An exposed β-strand poses a particular chemical problem. Its backbone offers hydrogen bonds to almost any strand that lines up beside it, so a selective binder must also fit the side chains around it. The site considered here, on a putative acyl-CoA thioesterase II from the Pseudomonas syringae group, combines such strands with helices that carry both greasy and charged groups.

The target sequence is: MLGRAVQNGEVMTLIQGSFGAARESMIAVAAQPAPDLTPLEHCPELPFVSGLMPDYLRFMDVRWALGGMPYSNTPSPAIGGYVRFRDEQQARPLSEAYILALVDTWPPAILPHLNKPAPGSSLTWTIEFVQPQPALDTLQWCSYRAVIEHASDGYGHTAAALWSPEGELIAISRQTVTVFG

The starting design, a minibinder of 74 residues, is: HRIIIDVPDPGGDPANAIRIEIESDNPDDTAEALVLVDPDDPDSQRRVHVAFSRPGARYGTIQMTQLRPQFLFN

Folding the sequences together gives this model.
């Protein structure tokens, strides 16, 4: 499947979907385990602050467990924690569109290395959905970890993943971002 | 097979509406859009997530490429 996001007559984003059927294989490798994170009850809430963060974050419930906040001058190889939709939302099945939102909630893992805000943009983003998908809803806590693989010359490369409340691998994420700072 | 998803501007400006145009060679393919927006704020920023689905698929990947740079924090 091939998609385009168009605004004001301009193509802003290209979207590609790739699919495959199951078949028998001699190859089996266990999924990457969920990270060993600070327990949820000990993690600070990321409060929504209108005007200081993107508006869509008002719908997201985030607990920070690993690494520093954006622009905190906290050089760390990773960020992570727990994420769900806020509990004032009606619980819905956690479809792939909602999983994209859970992953996209998190800032680029390189931003904590800065000591002040800087402009930036996503360049490419790839999500791979891992089967079998657990039956979850939008109010359950998923865990997240993003690792910086390399950053230089205004570009950052990260590998991330999302896990279910039971530590099942749900999705793998790769992103390249550019940051002017 | 073609799927169109229209995402209106909260403030009603047609130049800011987003159209998502999807083409597939499989008539069973579908798309789901999640639009995160404050419906009561005409200045609300939209965040749009589009997932493609093929019934019976074991493997699924979505790749996005930005053709126009955007700030990571709006």
């Amino acid at each position: 499947m091939l998609g385009r996001a168009v605004q004001n007559g301009e193509v802003m984003t290209l979207i590609q979907g790739s699919f495959g059927a199951a078949r028998e294989s001699m190859i089996a490798v266990a999924a990457q385990p969920a990270p060993d994170l600070t327990p949820l009850e000990h993690c600070p809430e990321l409060p929504f602050v209108s005007g200081l963060m993107p508006d869509y974050l008002r719908f997201m419930d985030v607990r920070w467990a690993l690494g520093g906040m954006p622009y905190s001058n906290t050089p760390s190889p990773a960020i992570g924690g727990y994420v769900r939709f806020r509990d004032e939302q009606q619980a819905r099945p956690l479809s792939e569109a909602y999983i994209l939102a859970l992953v996209d909630t998190w800032p680029p893992a390189i931003l904590p290395h800065l000591n002040k805000p800087a402009p930036g943009s996503s360049l490419t983003w790839t999500i791979e959905f891992v089967q079998p998908q657990p039956a979850l809803d939008t109010l359950q806590w998923c865990s997240y970890r993003a690792v910086i693989e390399h950053a230089s010359d205004g570009y950052g490369h990260t590998a991330a993943a999302l896990w279910s409340p039971e530590g099942e691998l749900i999705a793998i994420s790769r992103q390249t971002v550019t940051v002017f700072g | 097979h073609r799927i169109i998803i229209d995402v209106p501007d909260p403030g009603g400006d047609p130049a800011n509406a987003i159209r998502i145009e999807i083409e597939s060679d499989n008539p069973d393919d579908t798309a789901e859009a999640l639009v995160l927006v404050d419906p009561d704020d005409p200045d609300s920023q939209r965040r749009v997530h589009v997932a493609f689905s093929r019934p019976g698929a074991r493997y699924g990947t979505i790749q996005m490429t930005q053709l126009r740079p955007q700030f990571l924090f709006n």

In the starting model, binder residues 58 to 66 form a strand that runs between two target strands, pairing with target residues 14 to 20 on one side and 123 to 129 on the other. Another binder strand pairs with the target's N-terminus, and two more lie against its helices. All structures and binding effects here come from computation, not experiment. Each mutant is compared with the parent sequence, meaning the best design up to that point.

With Y59L, predicted affinity rises. In the binder's inserted strand, the tyrosine lies against target S18, F19 and G20 and pairs its backbone with G20. Leucine keeps F19 but otherwise settles against target E96 and F129, with a backbone hydrogen bond to Q131. Next door, binder G60 gains backbone pairing with target S18. The smaller, branched side chain may fit better between the two target phenylalanines and let the strand reseat. Y59L joins the parent sequence.

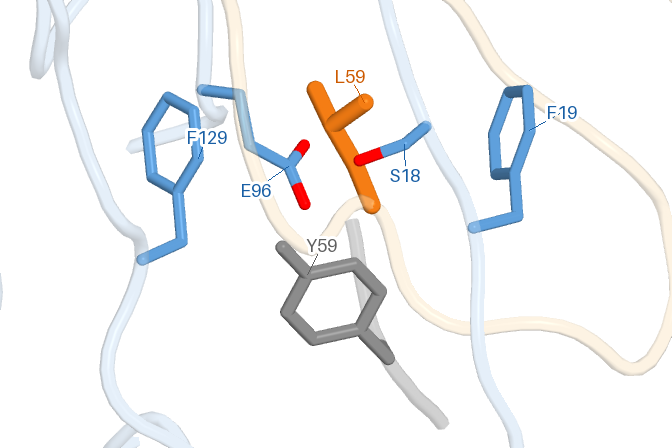
Y59L, with the old binder laid onto the new pose, showing the old side chain in gray, the new one in orange and target S18, F19, E96 and F129 in blue. Here and below, any dashes link polar atoms that lie close in one sampled model; some don't hold up in repeat predictions, and the text doesn't count them.

Q70E, in the binder's C-terminal tail, is predicted to be neutral. The glutamine has a backbone hydrogen bond to target S121, whereas the glutamate finds no lasting partner, and binder Q66 and L72 lose some packing too. These contacts seem to contribute little. The parent sequence keeps Q70.

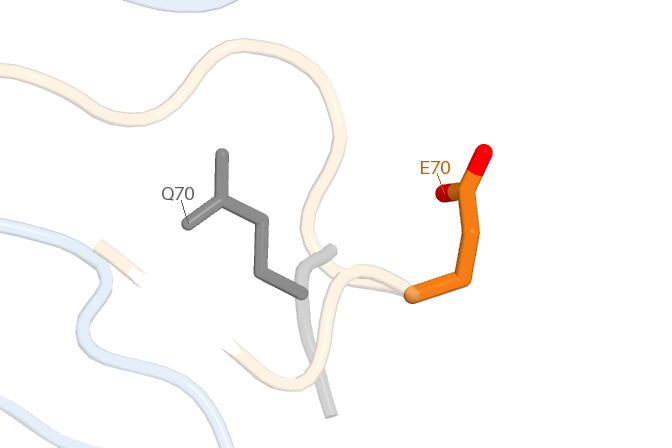
Q70E, with the old binder laid onto the new pose and no target residue near enough to draw.

The L72Y mutant is about as likely to bind as the parent sequence, by the model. Either side chain rests against target P108, G120 and S121, and the backbone pairing with G120 persists. There is apparently room for an aromatic ring here, but it finds no additional partner, and leucine stays.

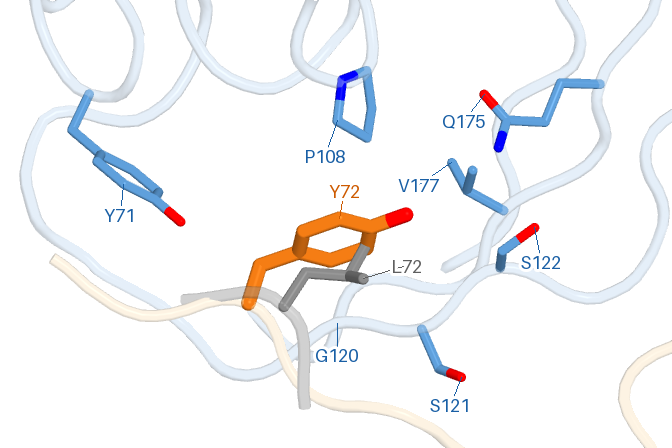
L72Y among target Y71, P108, G120, S121, S122, Q175 and V177.

Back in the inserted strand, G60Y is predicted to be beneficial. Glycine already pairs through its backbone with target S18 and F129. Tyrosine preserves that pairing and adds a ring that lies against target G20 and Q131, while farther away binder E21 picks up contact with target R4. The added packing is one plausible cause. Another is that tyrosine favors a β-strand conformation much more than flexible glycine does. The parent sequence now carries Y59L and G60Y.

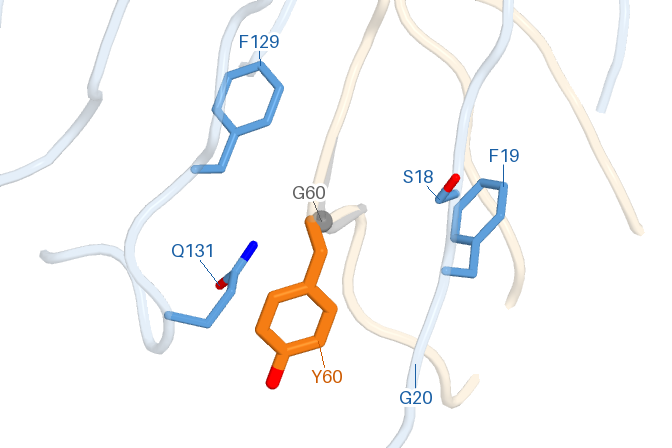
G60Y beside target S18, F19, G20, F129 and Q131.

R54K leaves predicted affinity essentially where it was. This binder loop residue leans on target F19, and lysine does so just as arginine does. Both offer a positive charge at the end of a hydrocarbon stalk, which probably makes them interchangeable against the ring. Small gains elsewhere, including binder L59 against target G17, make no evident difference, and R54 is retained.

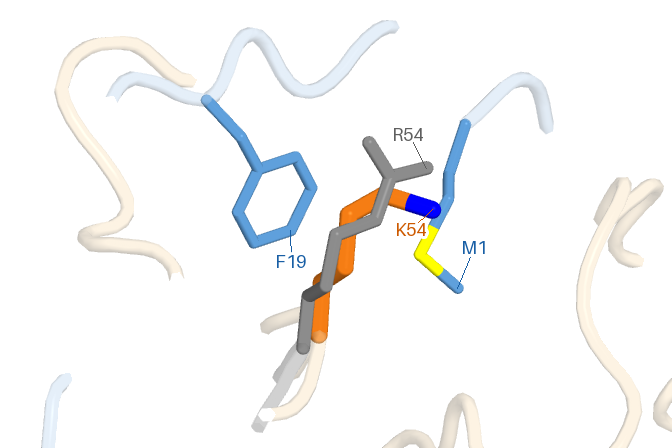
R54K with target M1 and F19.

At the binder's C-terminus, N74Y is predicted to be neutral. The asparagine only grazes target Y71. Tyrosine nestles among target P54, P70, P107 and L111, hydrogen-bonds to Y56 and makes a backbone hydrogen bond to Y71. An aromatic ring among prolines looks attractive, so the contacts do not explain the flat result. The substitution is not carried forward.

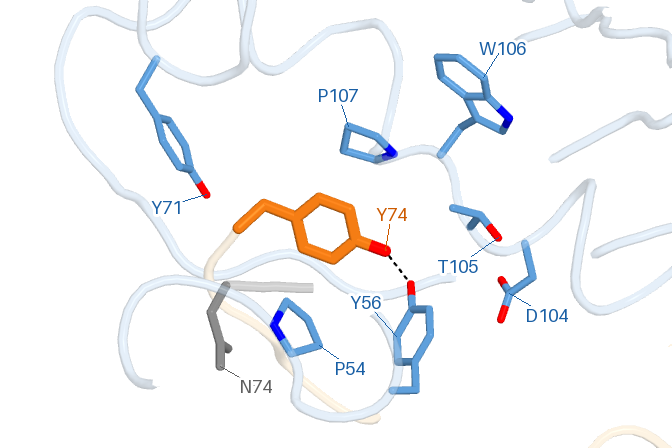
N74Y with target P54, Y56, Y71, D104, T105, W106 and P107.

The model finds A15H neither more nor less likely to bind. In this binder loop, alanine touches target N8 and pairs with its backbone. Histidine keeps the touch but loses the hydrogen bond. Elsewhere, binder R47 gains a hydrogen bond to target Y56, while binder R2 comes near the like charge of target R4. These small shifts may cancel, and A15 remains.

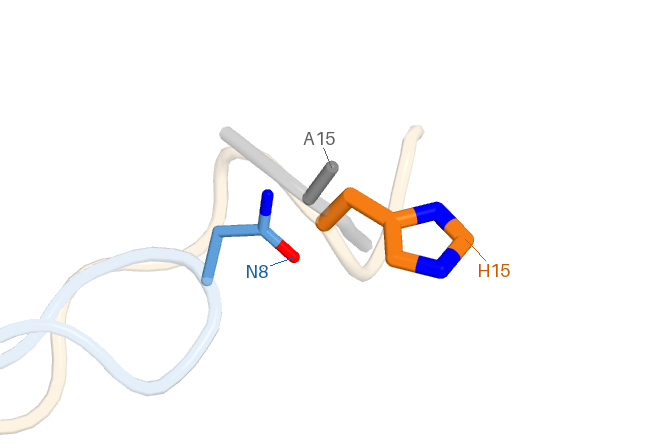
A15H next to target N8.

With L34W, predicted affinity falls sharply. The leucine projects from a binder strand into a hydrophobic patch formed by target F85, A97 and Y98. Tryptophan touches the same residues and reaches A101 as well, but binder Q45 loses its backbone hydrogen bond to target D55. A likely reading is that the bulky indole does not fit the space and disturbs how the binder's sheet sits on the helices. Touching more residues need not mean fitting better. The parent sequence keeps its leucine.

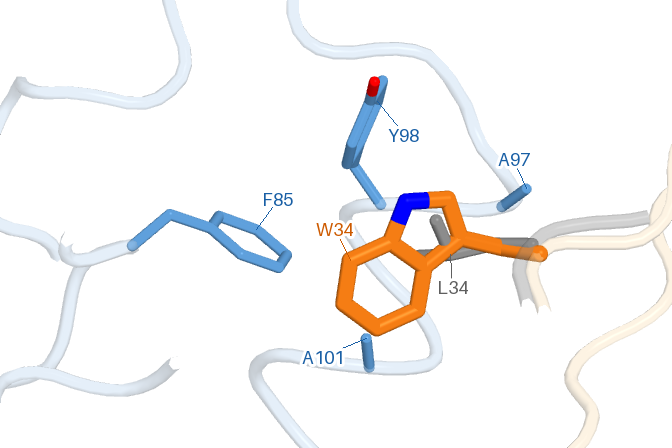
L34W against target F85, A97, Y98 and A101.

The double mutant M64Q and L72E is more likely to bind, by the model. In the inserted strand, methionine contacts target T13, I15 and W125. Glutamine, similar in length but polar at its tip, gives up T13 while keeping I15, W125 and the backbone pairing with W125. In the current parent sequence, binder L72 only brushes target G120 and S122, and the glutamate sits just as loosely near Q7 and M12.

That change of neighbors suggests that the tail has moved. Binder Q70 and F71 let go of target S121 and P119, binder R68 gains a hydrogen bond to target Q7, and, outside the tail, binder V50 meets target I15. Trading a poorly buried leucine for a charge may favor this arrangement, but neither substitution is tested alone, so neither can take the credit. Both enter the parent sequence.

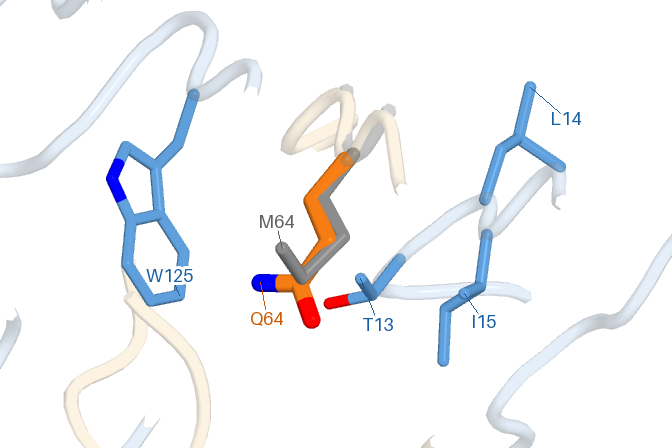
M64Q with target T13, L14, I15 and W125.

S44N is predicted to be harmful. The serine, in a binder loop, hardly reaches target D55, and the larger asparagine makes firmer contact with it. Meanwhile the tail shifts: binder R68 loses its hydrogen bond to target Q7, and binder Q70 leaves target M12 to regain S121. The cost may lie in those distant changes, since the local contact offers no clear explanation. S44 stays.

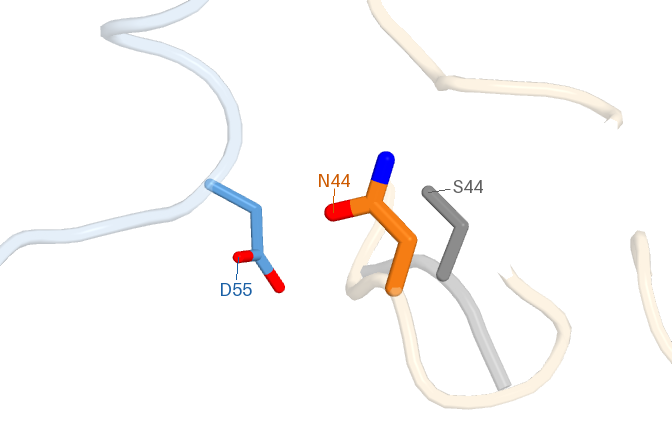
S44N beside target D55.

Together, H49F and Y60L are predicted to be deleterious. Binder H49 sits among target L100, A101, D104 and W125 and hydrogen-bonds to D104. Phenylalanine fills the same place and also reaches target Y56, but it has no polar group to offer the carboxylate. At binder position 60, leucine keeps the backbone pairing and the contact with target G20, while exchanging Q131 for F19. In the tail, binder R68 and F73 lose contacts as well. Depriving an acid of its partner and removing the tyrosine ring are both plausible costs, and this mutant cannot separate them. Neither substitution is kept.

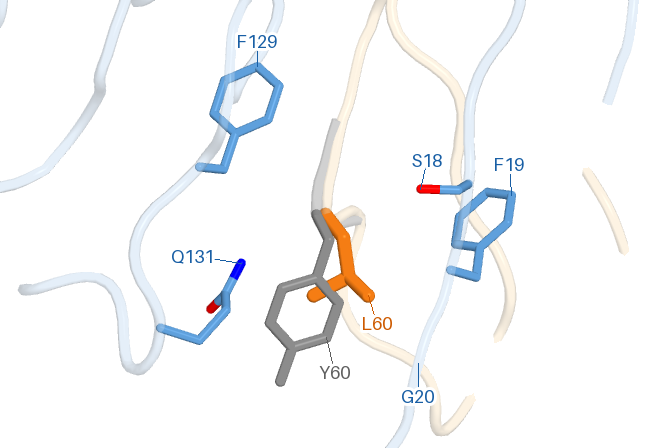
Y60L with target S18, F19, G20, F129 and Q131.

Predicted affinity holds steady with D29E. Both acids rest against target M1 from a binder loop. Binder S24 loses its own contact with M1, while binder L59 gains one with target G17. The extra methylene appears to be tolerated without adding anything, so the parent sequence is unchanged.

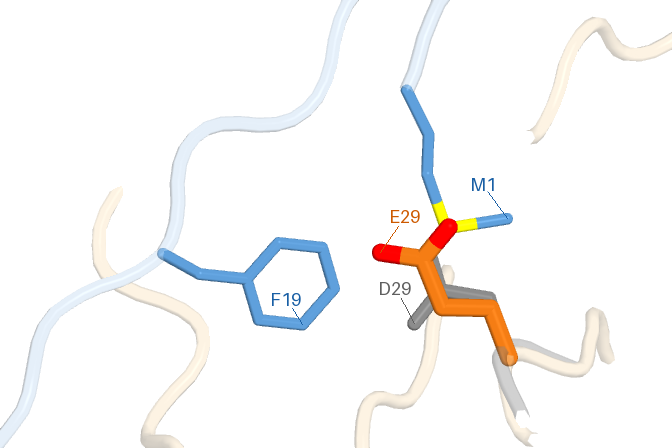
D29E near target M1 and F19.

The charge reversal E32K is predicted to be harmless, though no help. The binder's glutamate hydrogen-bonds to target S95 and touches A97, whereas lysine makes no persistent contact. The hydrogen bond may be worth little because water can satisfy both partners about as well. E32 is retained.

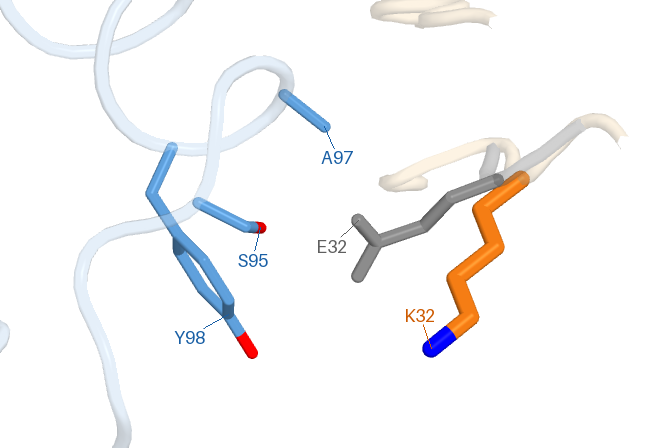
E32K with target S95, A97 and Y98.

A15N has no appreciable effect on predicted affinity. By now the binder's alanine only skims target Q7 and N8, and asparagine lies more closely against N8. With histidine also neutral here, this loop position seems to depend little on its side chain. Alanine stays.

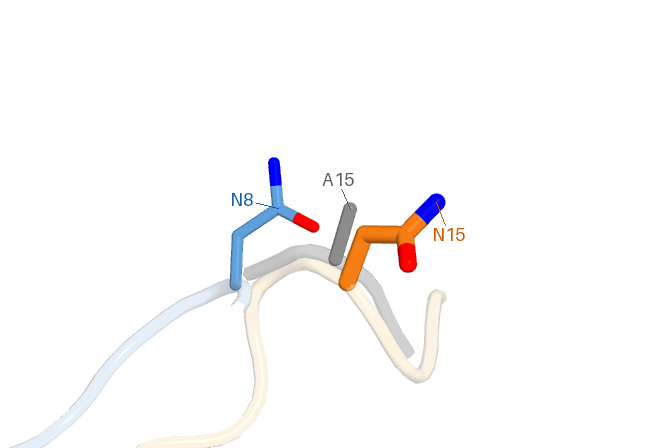
A15N next to target N8.

By the model, the R19N mutant is as likely to bind as the parent sequence. This position is in the binder strand that pairs with the target's N-terminus, and both residues hydrogen-bond to target V6 through the backbone alone. That would explain why length and charge can change without consequence. The substitution is not adopted.

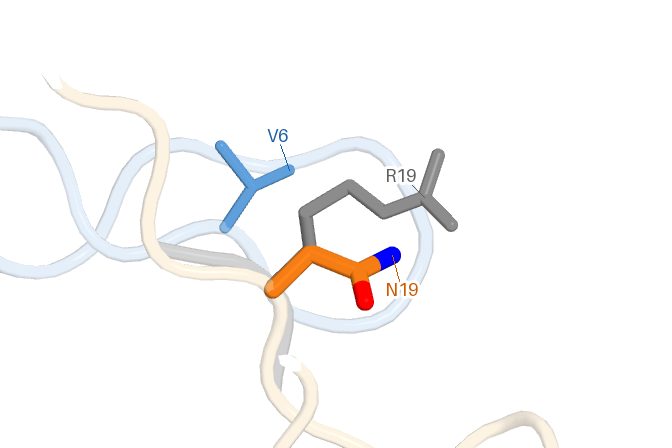
R19N across from target V6.

On the same binder strand, E21I is predicted to be neutral. Backbone pairing with target R4 survives, and isoleucine adds packing against that arginine, while binder E23 forms a salt bridge to it. The neighboring acid may be making up for the one removed, but the new contacts bring no net gain, and E21 remains.

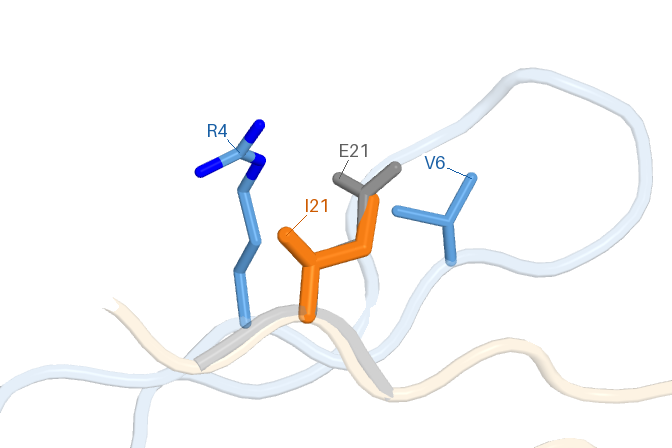
E21I with target R4 and V6.

The best design overall carries Y59L, G60Y, M64Q and L72E. Its predicted binding is far better than that of the starting design, and the model is confident about the interface.

Its sequence is: HRIIIDVPDPGGDPANAIRIEIESDNPDDTAEALVLVDPDDPDSQRRVHVAFSRPGARLYTIQQTQLRPQFEFN

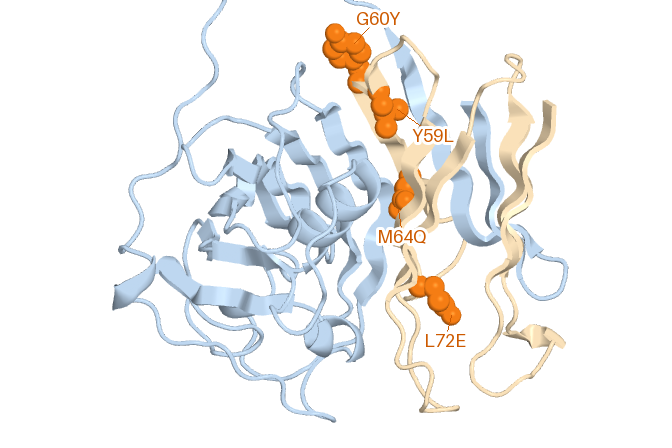
The whole final complex, with the target in pale blue, the binder in pale orange and the side chains that differ from the start as orange spheres.

For this target, the predictions favor a binder that threads a strand between two target strands, pairs its backbone on both sides and fits the side chains along the way. Leucine is preferred to tyrosine at binder position 59, between target F19 and F129, and tyrosine to glycine at position 60, against target G20 and Q131. Glutamine at binder position 64 and glutamate at 72 are favored as a pair. Facing the helices, the predictions support a medium-sized aliphatic residue at binder position 34, against target F85, A97 and Y98. They also suggest keeping a hydrogen-bonding histidine at binder position 49 for target D104, although that evidence comes from a double mutant.

The predictions argue against tryptophan at binder position 34, asparagine at 44 and the combination of H49F with Y60L. They are largely indifferent to the substitutions tried at binder positions 15, 19, 21, 29, 32, 54, 70 and 74, even where contacts appear or vanish. What they seem to reward is a well-seated central strand, with side chains sized to the space the target provides.